Mutating a nanobody against a DUF1697 domain-containing protein

The target is a DUF1697 domain-containing protein from Lactobacillales: MEPYVIYLRGINVGGKNKIKMIALRAALTAAGFEQVRTYIQSGNIALLSSLPKEKVRTKIEQLLAQKFVLDSELIQVLVLNASLYQAIIAEKPDTFGVKFKDRDYRYEILFPIAVTPDELLEELVVREGVDRVWKGTHALYFRRPGPAHPDYSKTALARIVKKPIYQSITVRNYRTAMKMSEILQALSSRCCKNVKP

The starting nanobody, numbered sequentially along its chain, is: EVQLLESGGGLVQPGGSLRLSCAASGFDSDFFELSWVRQAPGKGPEWVSGIIVDSDETYYADSVKGRFTISRDNSKNTLYLQMNSLRAEDTAVYYCARQNEDDFLPVFDYRGQGTLVTVSS

Folding the sequences together gives this model.
């Protein structure tokens, strides 16, 4: 049994691909996945499976197509084994996630699905004083202003949403990424110790 | 299939107060951030205020700081906007919305039908 983090891209977005998390957990459990956990409605899943990563991915893709009425947009499934996920979390920069009293900074991890971190970085037009980006081995770490900031719409992340490369990534904010690391650690402790925090 | 329902709008004189409510129903999971967004006649949407669900941190547009207060009641799954010292430029349809917490989008992907606030002397 291996612990996995699964990120679904494109569910419950813009009033499309509506999936209730209760129904998703039930469908995954009925399909034979164990210890199924979800966090918020954005398709953040942790589970145990004896299947290899690629079979986990295809099984979930088939389940989504069979059990849910989906709009025309493609839902992409990113599967990360525990060792890779925790490596991404461990590689985060020291200042990633730091709160400031007088500034609303938001932090995200950009997870590539079908591109390299270098390719993704090339698509980001980072403006000094607005955005900050750190490249990791497996992901990018991004800081941007929150909605109250006058330069909010100038953030590179807001611009990439309109580009084709956006369909080749999935994005999770700092709180979600850390919460999924915590949930994954709890699953690893019950099954086996494959990944260090 | 509306899951957010705004209420509390109306006609008020400049300097007056209103309290908007947003009832959330049919949700089986938490949201990362809930917001108030307004749209004045002939203008695009304007973000007004937001609250981070897990920490209850609050944020405001400069145009409303010190006049508006966002809050929520977890036991009733309800979001509020207390609007004081209202001005003519606050006239708009007010929506409660959730921001997509993941797969970052600057566009709010769920909102209710809205409630009209008219500030007129």
């Amino acid at each position: 049994m291996e612990p996995y983090v699964i990120y679904l891209r494109g569910i419950n977005v813009g009033g499309k691909n509506k999936i209730k998390m209760i129904a998703l957990r039930a469908a995954l459990t009925a399909a034979g996945f164990e210890q199924v956990r979800t966090y918020i409605q954005s398709g953040n899943i942790a589970l145990l499976s004896s299947l290899p990563k690629e079979k986990v991915r295809t099984k979930i893709e088939q389940l989504l197509a069979q059990k849910f009425v989906l709009d025309s947009e493609l839902i992409q499934v990113l599967v990360l084994n525990a060792s890779l996920y925790q490596a991404i979390i461990a590689e985060k920069p020291d200042t990633f996630g730091v709160k400031f009293k007088d500034r609303d900074y938001r932090y995200e991890i950009l997870f590539p699905i079908a591109v390299t971190p270098d390719e993704l970085l090339e698509e980001l037009v980072v403006r000094e004083g607005v955005d900050r980006v750190w490249k990791g081995t497996h992901a990018l770490y991004f800081r941007r202003p929150g909605p109250a900031h006058p330069d909010y719409s100038k953030t590179a992340l807001a611009r990439i949403v309109k580009k084709p490369i956006y369909q080749s990534i999935t994005v999770r904010n700092y709180r979600t990424a850390m919460k999924m690391s915590e949930i994954l650690q709890a699953l690893s402790s019950r099954c086996c110790k494959n990944v260090k925090p | 299939e509306v899951q957010l329902l705004e209420s509390g709008g109306g006609l008020v004189q400049p300097g007056g107060s209103l309290r908007l409510s947003c009832a959330a129903s049919g949700f089986d999971s938490d949201f990362f951030e809930l917001s108030w967004v307004r749209q004045a006649p002939g203008k695009g949407p304007e973000w007004v205020s937001g609250i981070i669900v897990d920490s209850d941190e609050t944020y405001y547009a400069d145009s409303v700081k010190g006049r508006f207060t966002i809050s929520r009641d977890n036991s009733k799954n309800t979001l509020y906007l207390q609007m004081n010292s209202l001005r003519a430029e606050d006239t708009a349809v007010y929506y409660c919305a959730r921001q997509n917490e993941d797969d970052f989008l600057p566009v709010f992907d769920y909102r209710g039908q809205g409630t009209l606030v008219t500030v007129s002397s």

All structures and effects described here are computed predictions of the binding interface, not measurements.

The first variant, D102F in CDR3, is expected to leave affinity about the same. Asp102 hydrogen-bonds to target Ser42, Asn44, Thr176 and the Asn173 backbone, whereas phenylalanine simply rests against target Val13 and Ser42. Binder Asp103 also loses hydrogen bonds, but Glu101 gains a salt bridge to target Arg172 and a hydrogen bond to Thr176, which may compensate. The starting design remains the current lead.

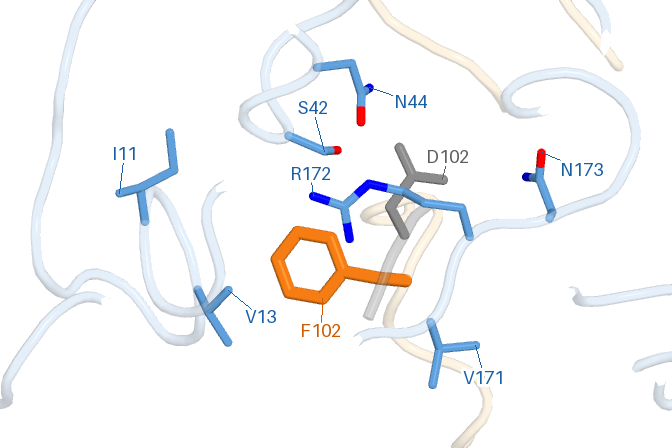
D102F near target Val13, Ser42 and Asn44, with the old side chain gray, the new one orange and target residues blue. Here and below, any dashes link polar atoms that lie close in one sampled model; some don't hold up in repeat predictions, and the text doesn't count them.

With D54Y/Y59Q in CDR2, predicted affinity hardly moves. Tyr54 still touches target Arg175 but gives up aspartate's salt bridge to it and hydrogen bond to Tyr39. Gln59 replaces packing against target Asp104 with hydrogen bonds to Asp104 and Arg106, so the polar gains and losses may cancel. Neither mutation is kept.

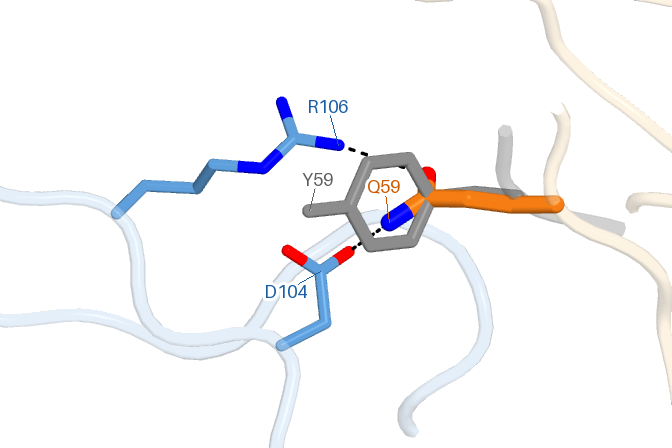
Y59Q beside target Asp104 and Arg106.

S29L/E57Y/D102L, spanning all three CDRs, is expected to reduce affinity. Ser29 only grazes the target, so the likelier costs are Glu57's salt bridge to target Lys99 and Asp102's side-chain hydrogen bonds. This is uncertain, since the variant cannot be placed reliably and phenylalanine is tolerated at 102.

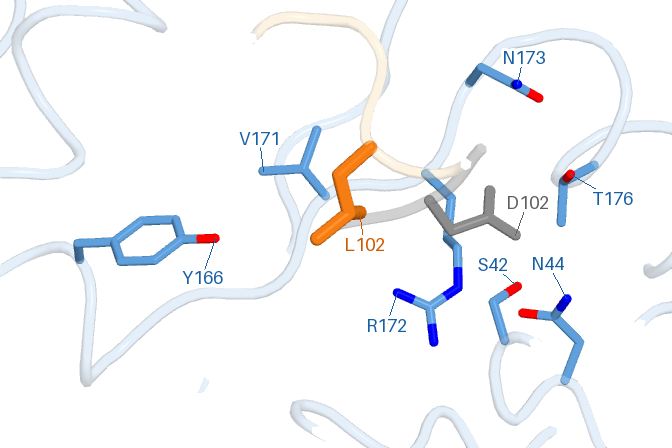
D102L among target Ser42, Asn44, Arg172 and Thr176.

F32V/Y59E/E101R is also expected to reduce affinity, and its binding mode is unresolved. In the current lead, CDR1's Phe32 lies against target Asn173 and Arg175, and the Glu101 backbone bonds to that same asparagine. Valine offers less packing surface, Arg101 brings positive charge toward a basic patch, and Glu59 may repel target Asp104.

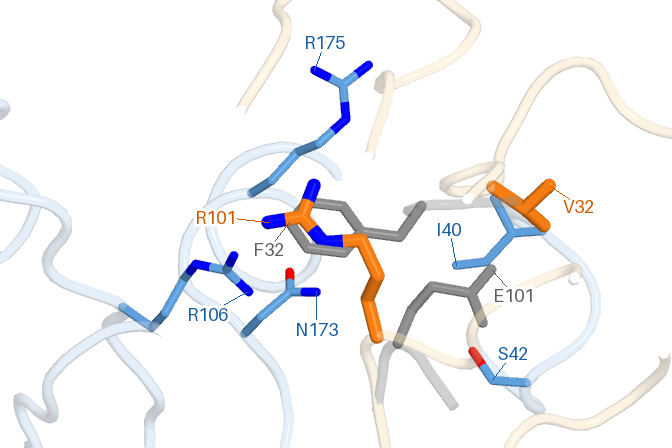
E101R and F32V near target Ile40, Asn173 and Arg175.

D28P/E57I has no appreciable effect on expected affinity and is set aside. Pro28 in CDR1 loses aspartate's faint contact with target Lys20 and Met21. Ile57 merely brushes target Lys99, suggesting that the salt bridge there is dispensable.

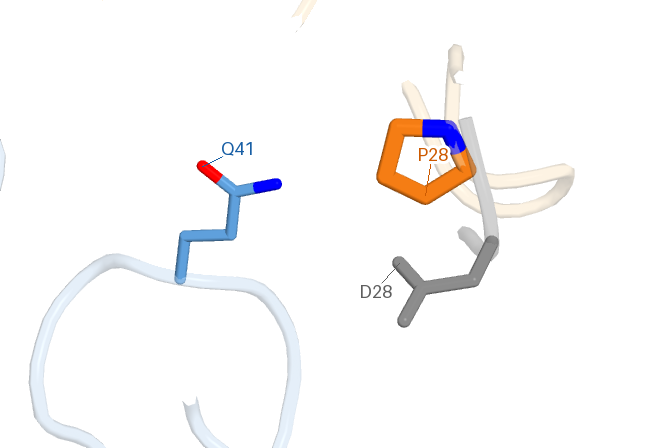
D28P near target Gln41, with the old binder laid onto the new pose.

For E33S/F104N/D109R, the prediction is reduced affinity. Glu33 in CDR1 pairs with target Arg106, while in CDR3 Phe104 sits against target Arg144, Leu157, Ala158 and Val161, and Asp109 bonds to the target's Gly14 backbone. No dependable structure emerges, but losing a charge pair and a largely hydrophobic contact could explain the decline.

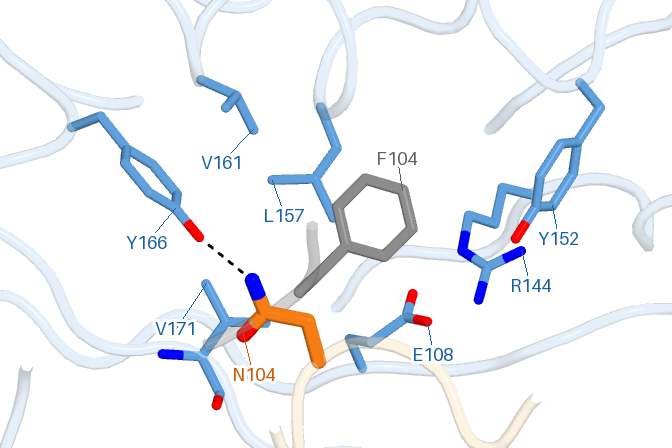
F104N among target Arg144, Leu157 and Val161.

The variant I52D/D54Y/Y110R is expected to reduce affinity. Ile52 in CDR2 has no stable target contact, Asp54 pairs with target Arg175, and Tyr110 in CDR3 hydrogen-bonds to target Lys18. The new contacts are unknown. Since D54Y is tolerated alongside Y59Q, suspicion falls more on a charge at 52 or an arginine near that lysine.

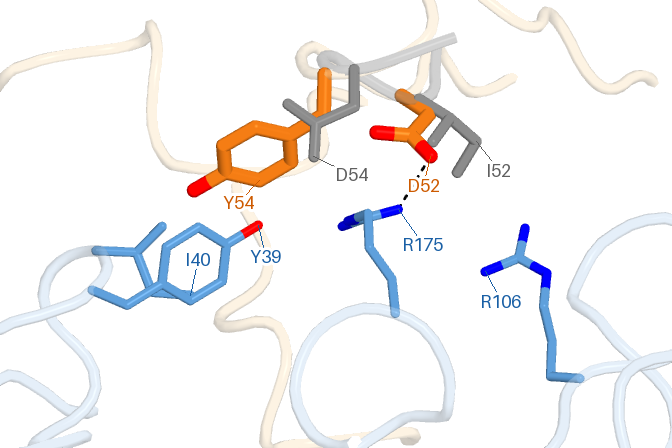
D54Y and I52D with target Tyr39, Arg106 and Arg175.

I52L/F104E likewise lowers predicted affinity, leaving no trustworthy model of the complex. Leucine is a conservative replacement, whereas glutamate puts a charge where phenylalanine meets target Leu157 and Val161. That makes F104E the more plausible cause, though it is not tested alone.

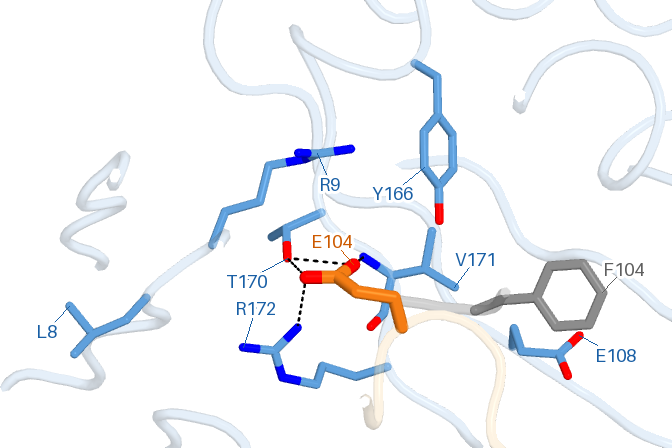
F104E with target Glu108, Tyr166 and Arg172.

Combining D54W/Y59N/E101Y is expected to reduce affinity. Bulky aromatics replace the acids that contact target Arg175 and Asn173, and the ring lying against target Asp104 is removed. Crowding or poorer charge matching may be responsible, but the geometry is too uncertain to tell.

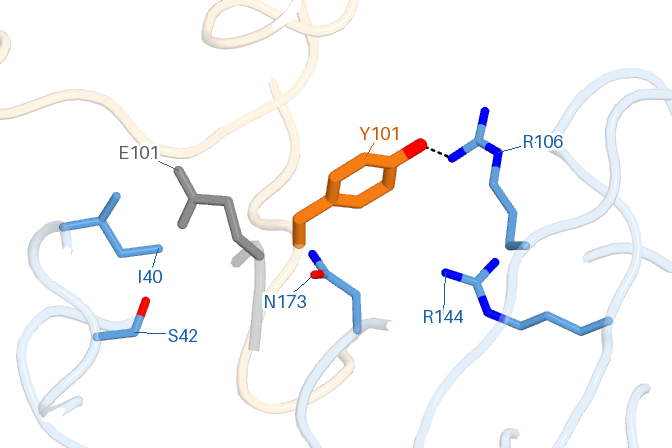
E101Y near target Ile40, Arg106 and Asn173.

D30L/E57S leaves expected affinity essentially unchanged and is not carried forward. Leu30 in CDR1 loses a glancing contact with target Ile40 and Gln41, and Ser57 holds target Lys99 by a hydrogen bond instead of a salt bridge. Elsewhere, binder Val53 gains packing against target Arg175, while binder Asp102 loses hydrogen bonds.

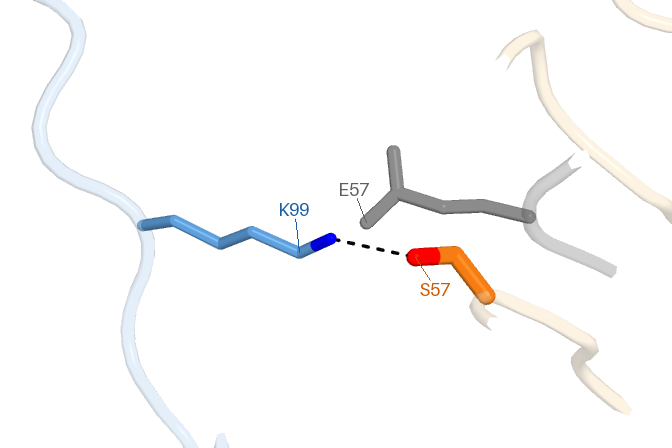
E57S beside target Lys99.

Y59E/L105G is expected to reduce affinity. It puts an acid where tyrosine meets target Asp104 and removes the CDR3 side chain that covers target Val13. With no reliable placement, repulsion, lost packing and a floppier loop all remain possible causes.

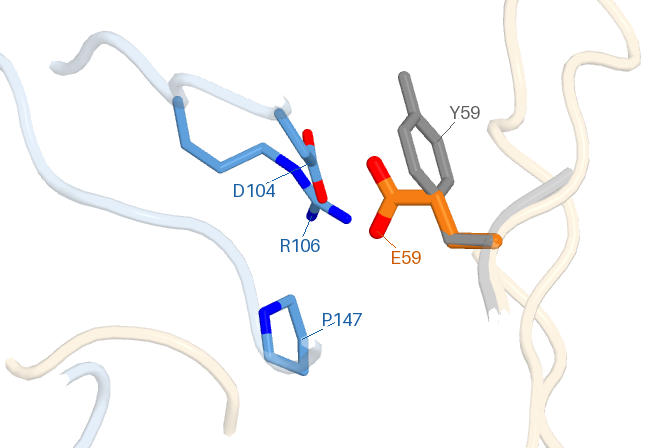
Y59E near target Asp104, Arg106 and Pro147, with the variant laid onto the earlier design's pose.

D30G/D102N/V107I is expected to enhance affinity and becomes the current lead. Ile107 in CDR3 reaches target Tyr152, where valine makes no lasting contact. Asn102 keeps hydrogen bonds to target Ser42 and the Asn173 backbone but drops those to Asn44 and Thr176, and binder Gly30 stays peripheral. The added packing may help, although no mutation can be credited alone.

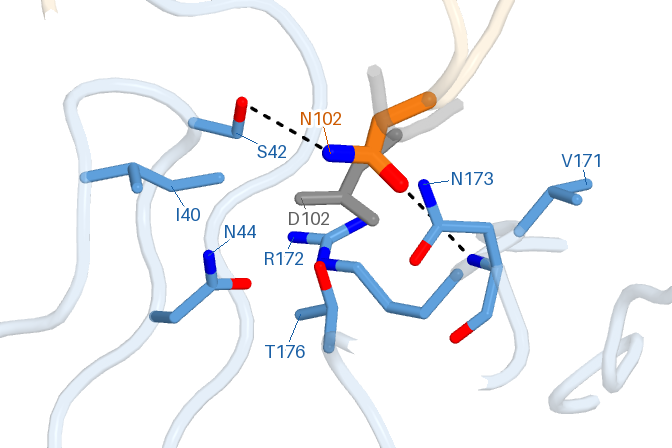
D102N among target Ser42, Arg172 and Asn173.

On this background, G30P/E33A/F104R is expected to reduce affinity sharply. Alanine cannot keep Glu33's salt bridge to target Arg106, and proline constrains CDR1. Phe104, which in the current lead touches target Val13, becomes charged. The complex cannot be modelled with confidence, so any of these may contribute.

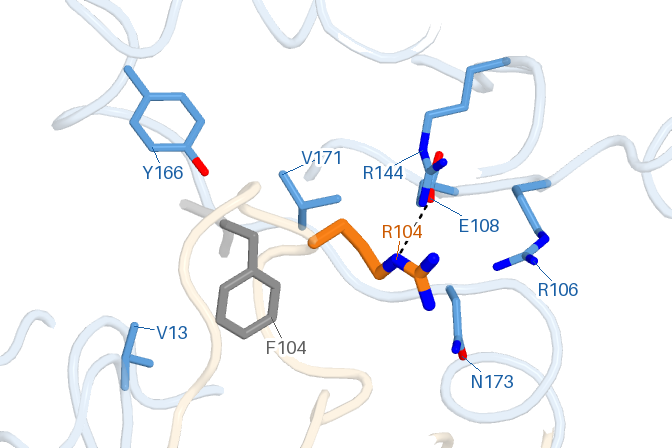
F104R with target Val13, Glu108 and Arg144.

V53P/F104M is expected to enhance affinity, and both mutations join the current lead. Pro53 in CDR2 rests on target Arg175, whereas the lead's valine had no steady partner. Met104 trades phenylalanine's contact with target Val13 for Glu108, Arg144 and Leu157, perhaps because a flexible nonpolar chain suits this mixed surface. Binder Phe31 and Phe32 also gain contact with target Ile40, and binder Pro106 with target Val13, so the benefit may be distributed.

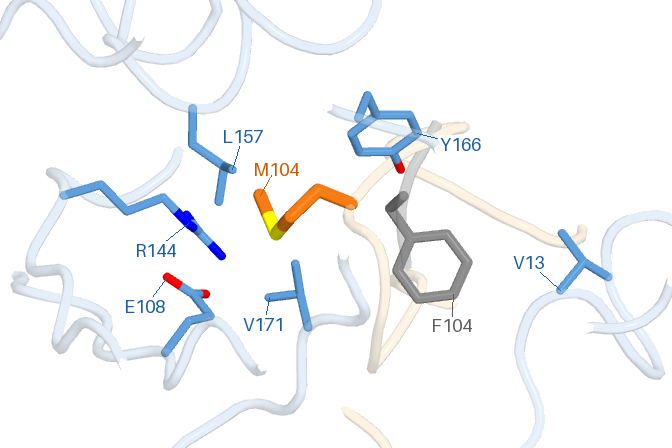
F104M among target Val13, Glu108, Arg144 and Leu157.

The single mutation F32Y is expected to enhance affinity and is kept. The ring still lies against target Ile40, and a hydrogen bond forms to the Gln41 backbone, presumably through the added hydroxyl. The binder's Arg98 and Gly26 backbone also bond to target Gln41, and binder Asp109 meets target Val13. These gains seem to outweigh binder Phe31's lost contact with target Tyr39.

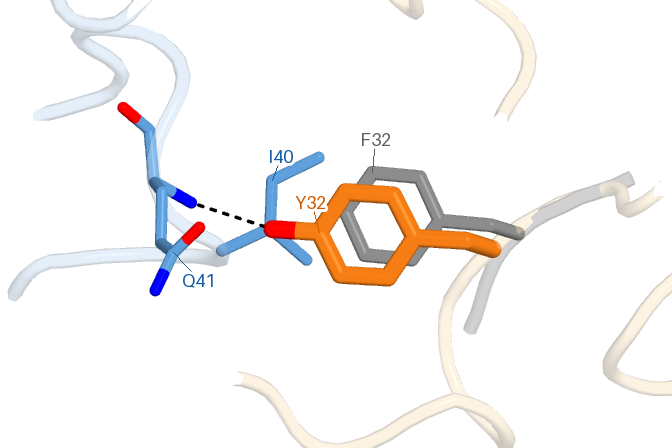
F32Y beside target Ile40 and Gln41.

The best design overall carries D30G/F32Y/V53P/D102N/F104M/V107I. It is expected to have far higher affinity than the start, and its interface is predicted with moderate confidence. Its sequence is: EVQLLESGGGLVQPGGSLRLSCAASGFDSGFYELSWVRQAPGKGPEWVSGIIPDSDETYYADSVKGRFTISRDNSKNTLYLQMNSLRAEDTAVYYCARQNENDMLPIFDYRGQGTLVTVSS

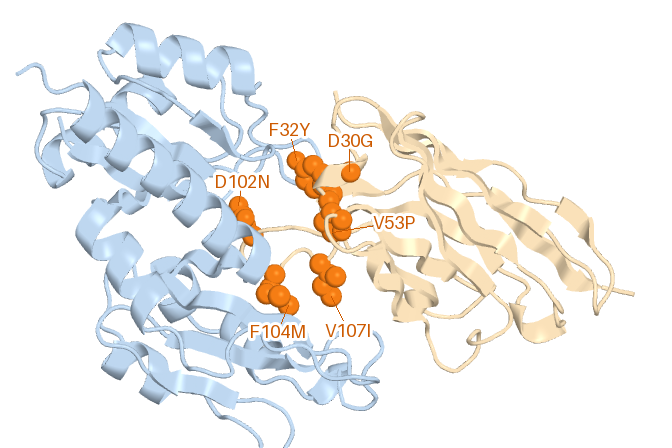
The whole final complex, with the target pale blue, the binder pale orange and side chains that differ from the start as orange spheres.

The predictions favor an interface carried mainly by CDR3. Its polar stretch uses Glu101 to pair with target Arg175, Asn102 to bond to target Ser42, and Asp103 to bond to target Tyr166, Thr170 and Val171. Nonpolar residues follow, with Met104 against target Leu157 and Arg144, Leu105 on target Val161, and Pro106 on target Val13. Outside CDR3, they favor tyrosine at 32 to combine packing and hydrogen bonding at target Ile40 and Gln41, supported by an acid at 33 facing target Arg106 and proline at 53 against target Arg175.

Binder positions 28, 30, 57 and 102 appear to accept varied side chains. The predictions argue against polar or charged residues at 104, removing the acid at 33, glutamate at 59, and arginine or tyrosine at 101, although each of these warnings rests on variants with several mutations.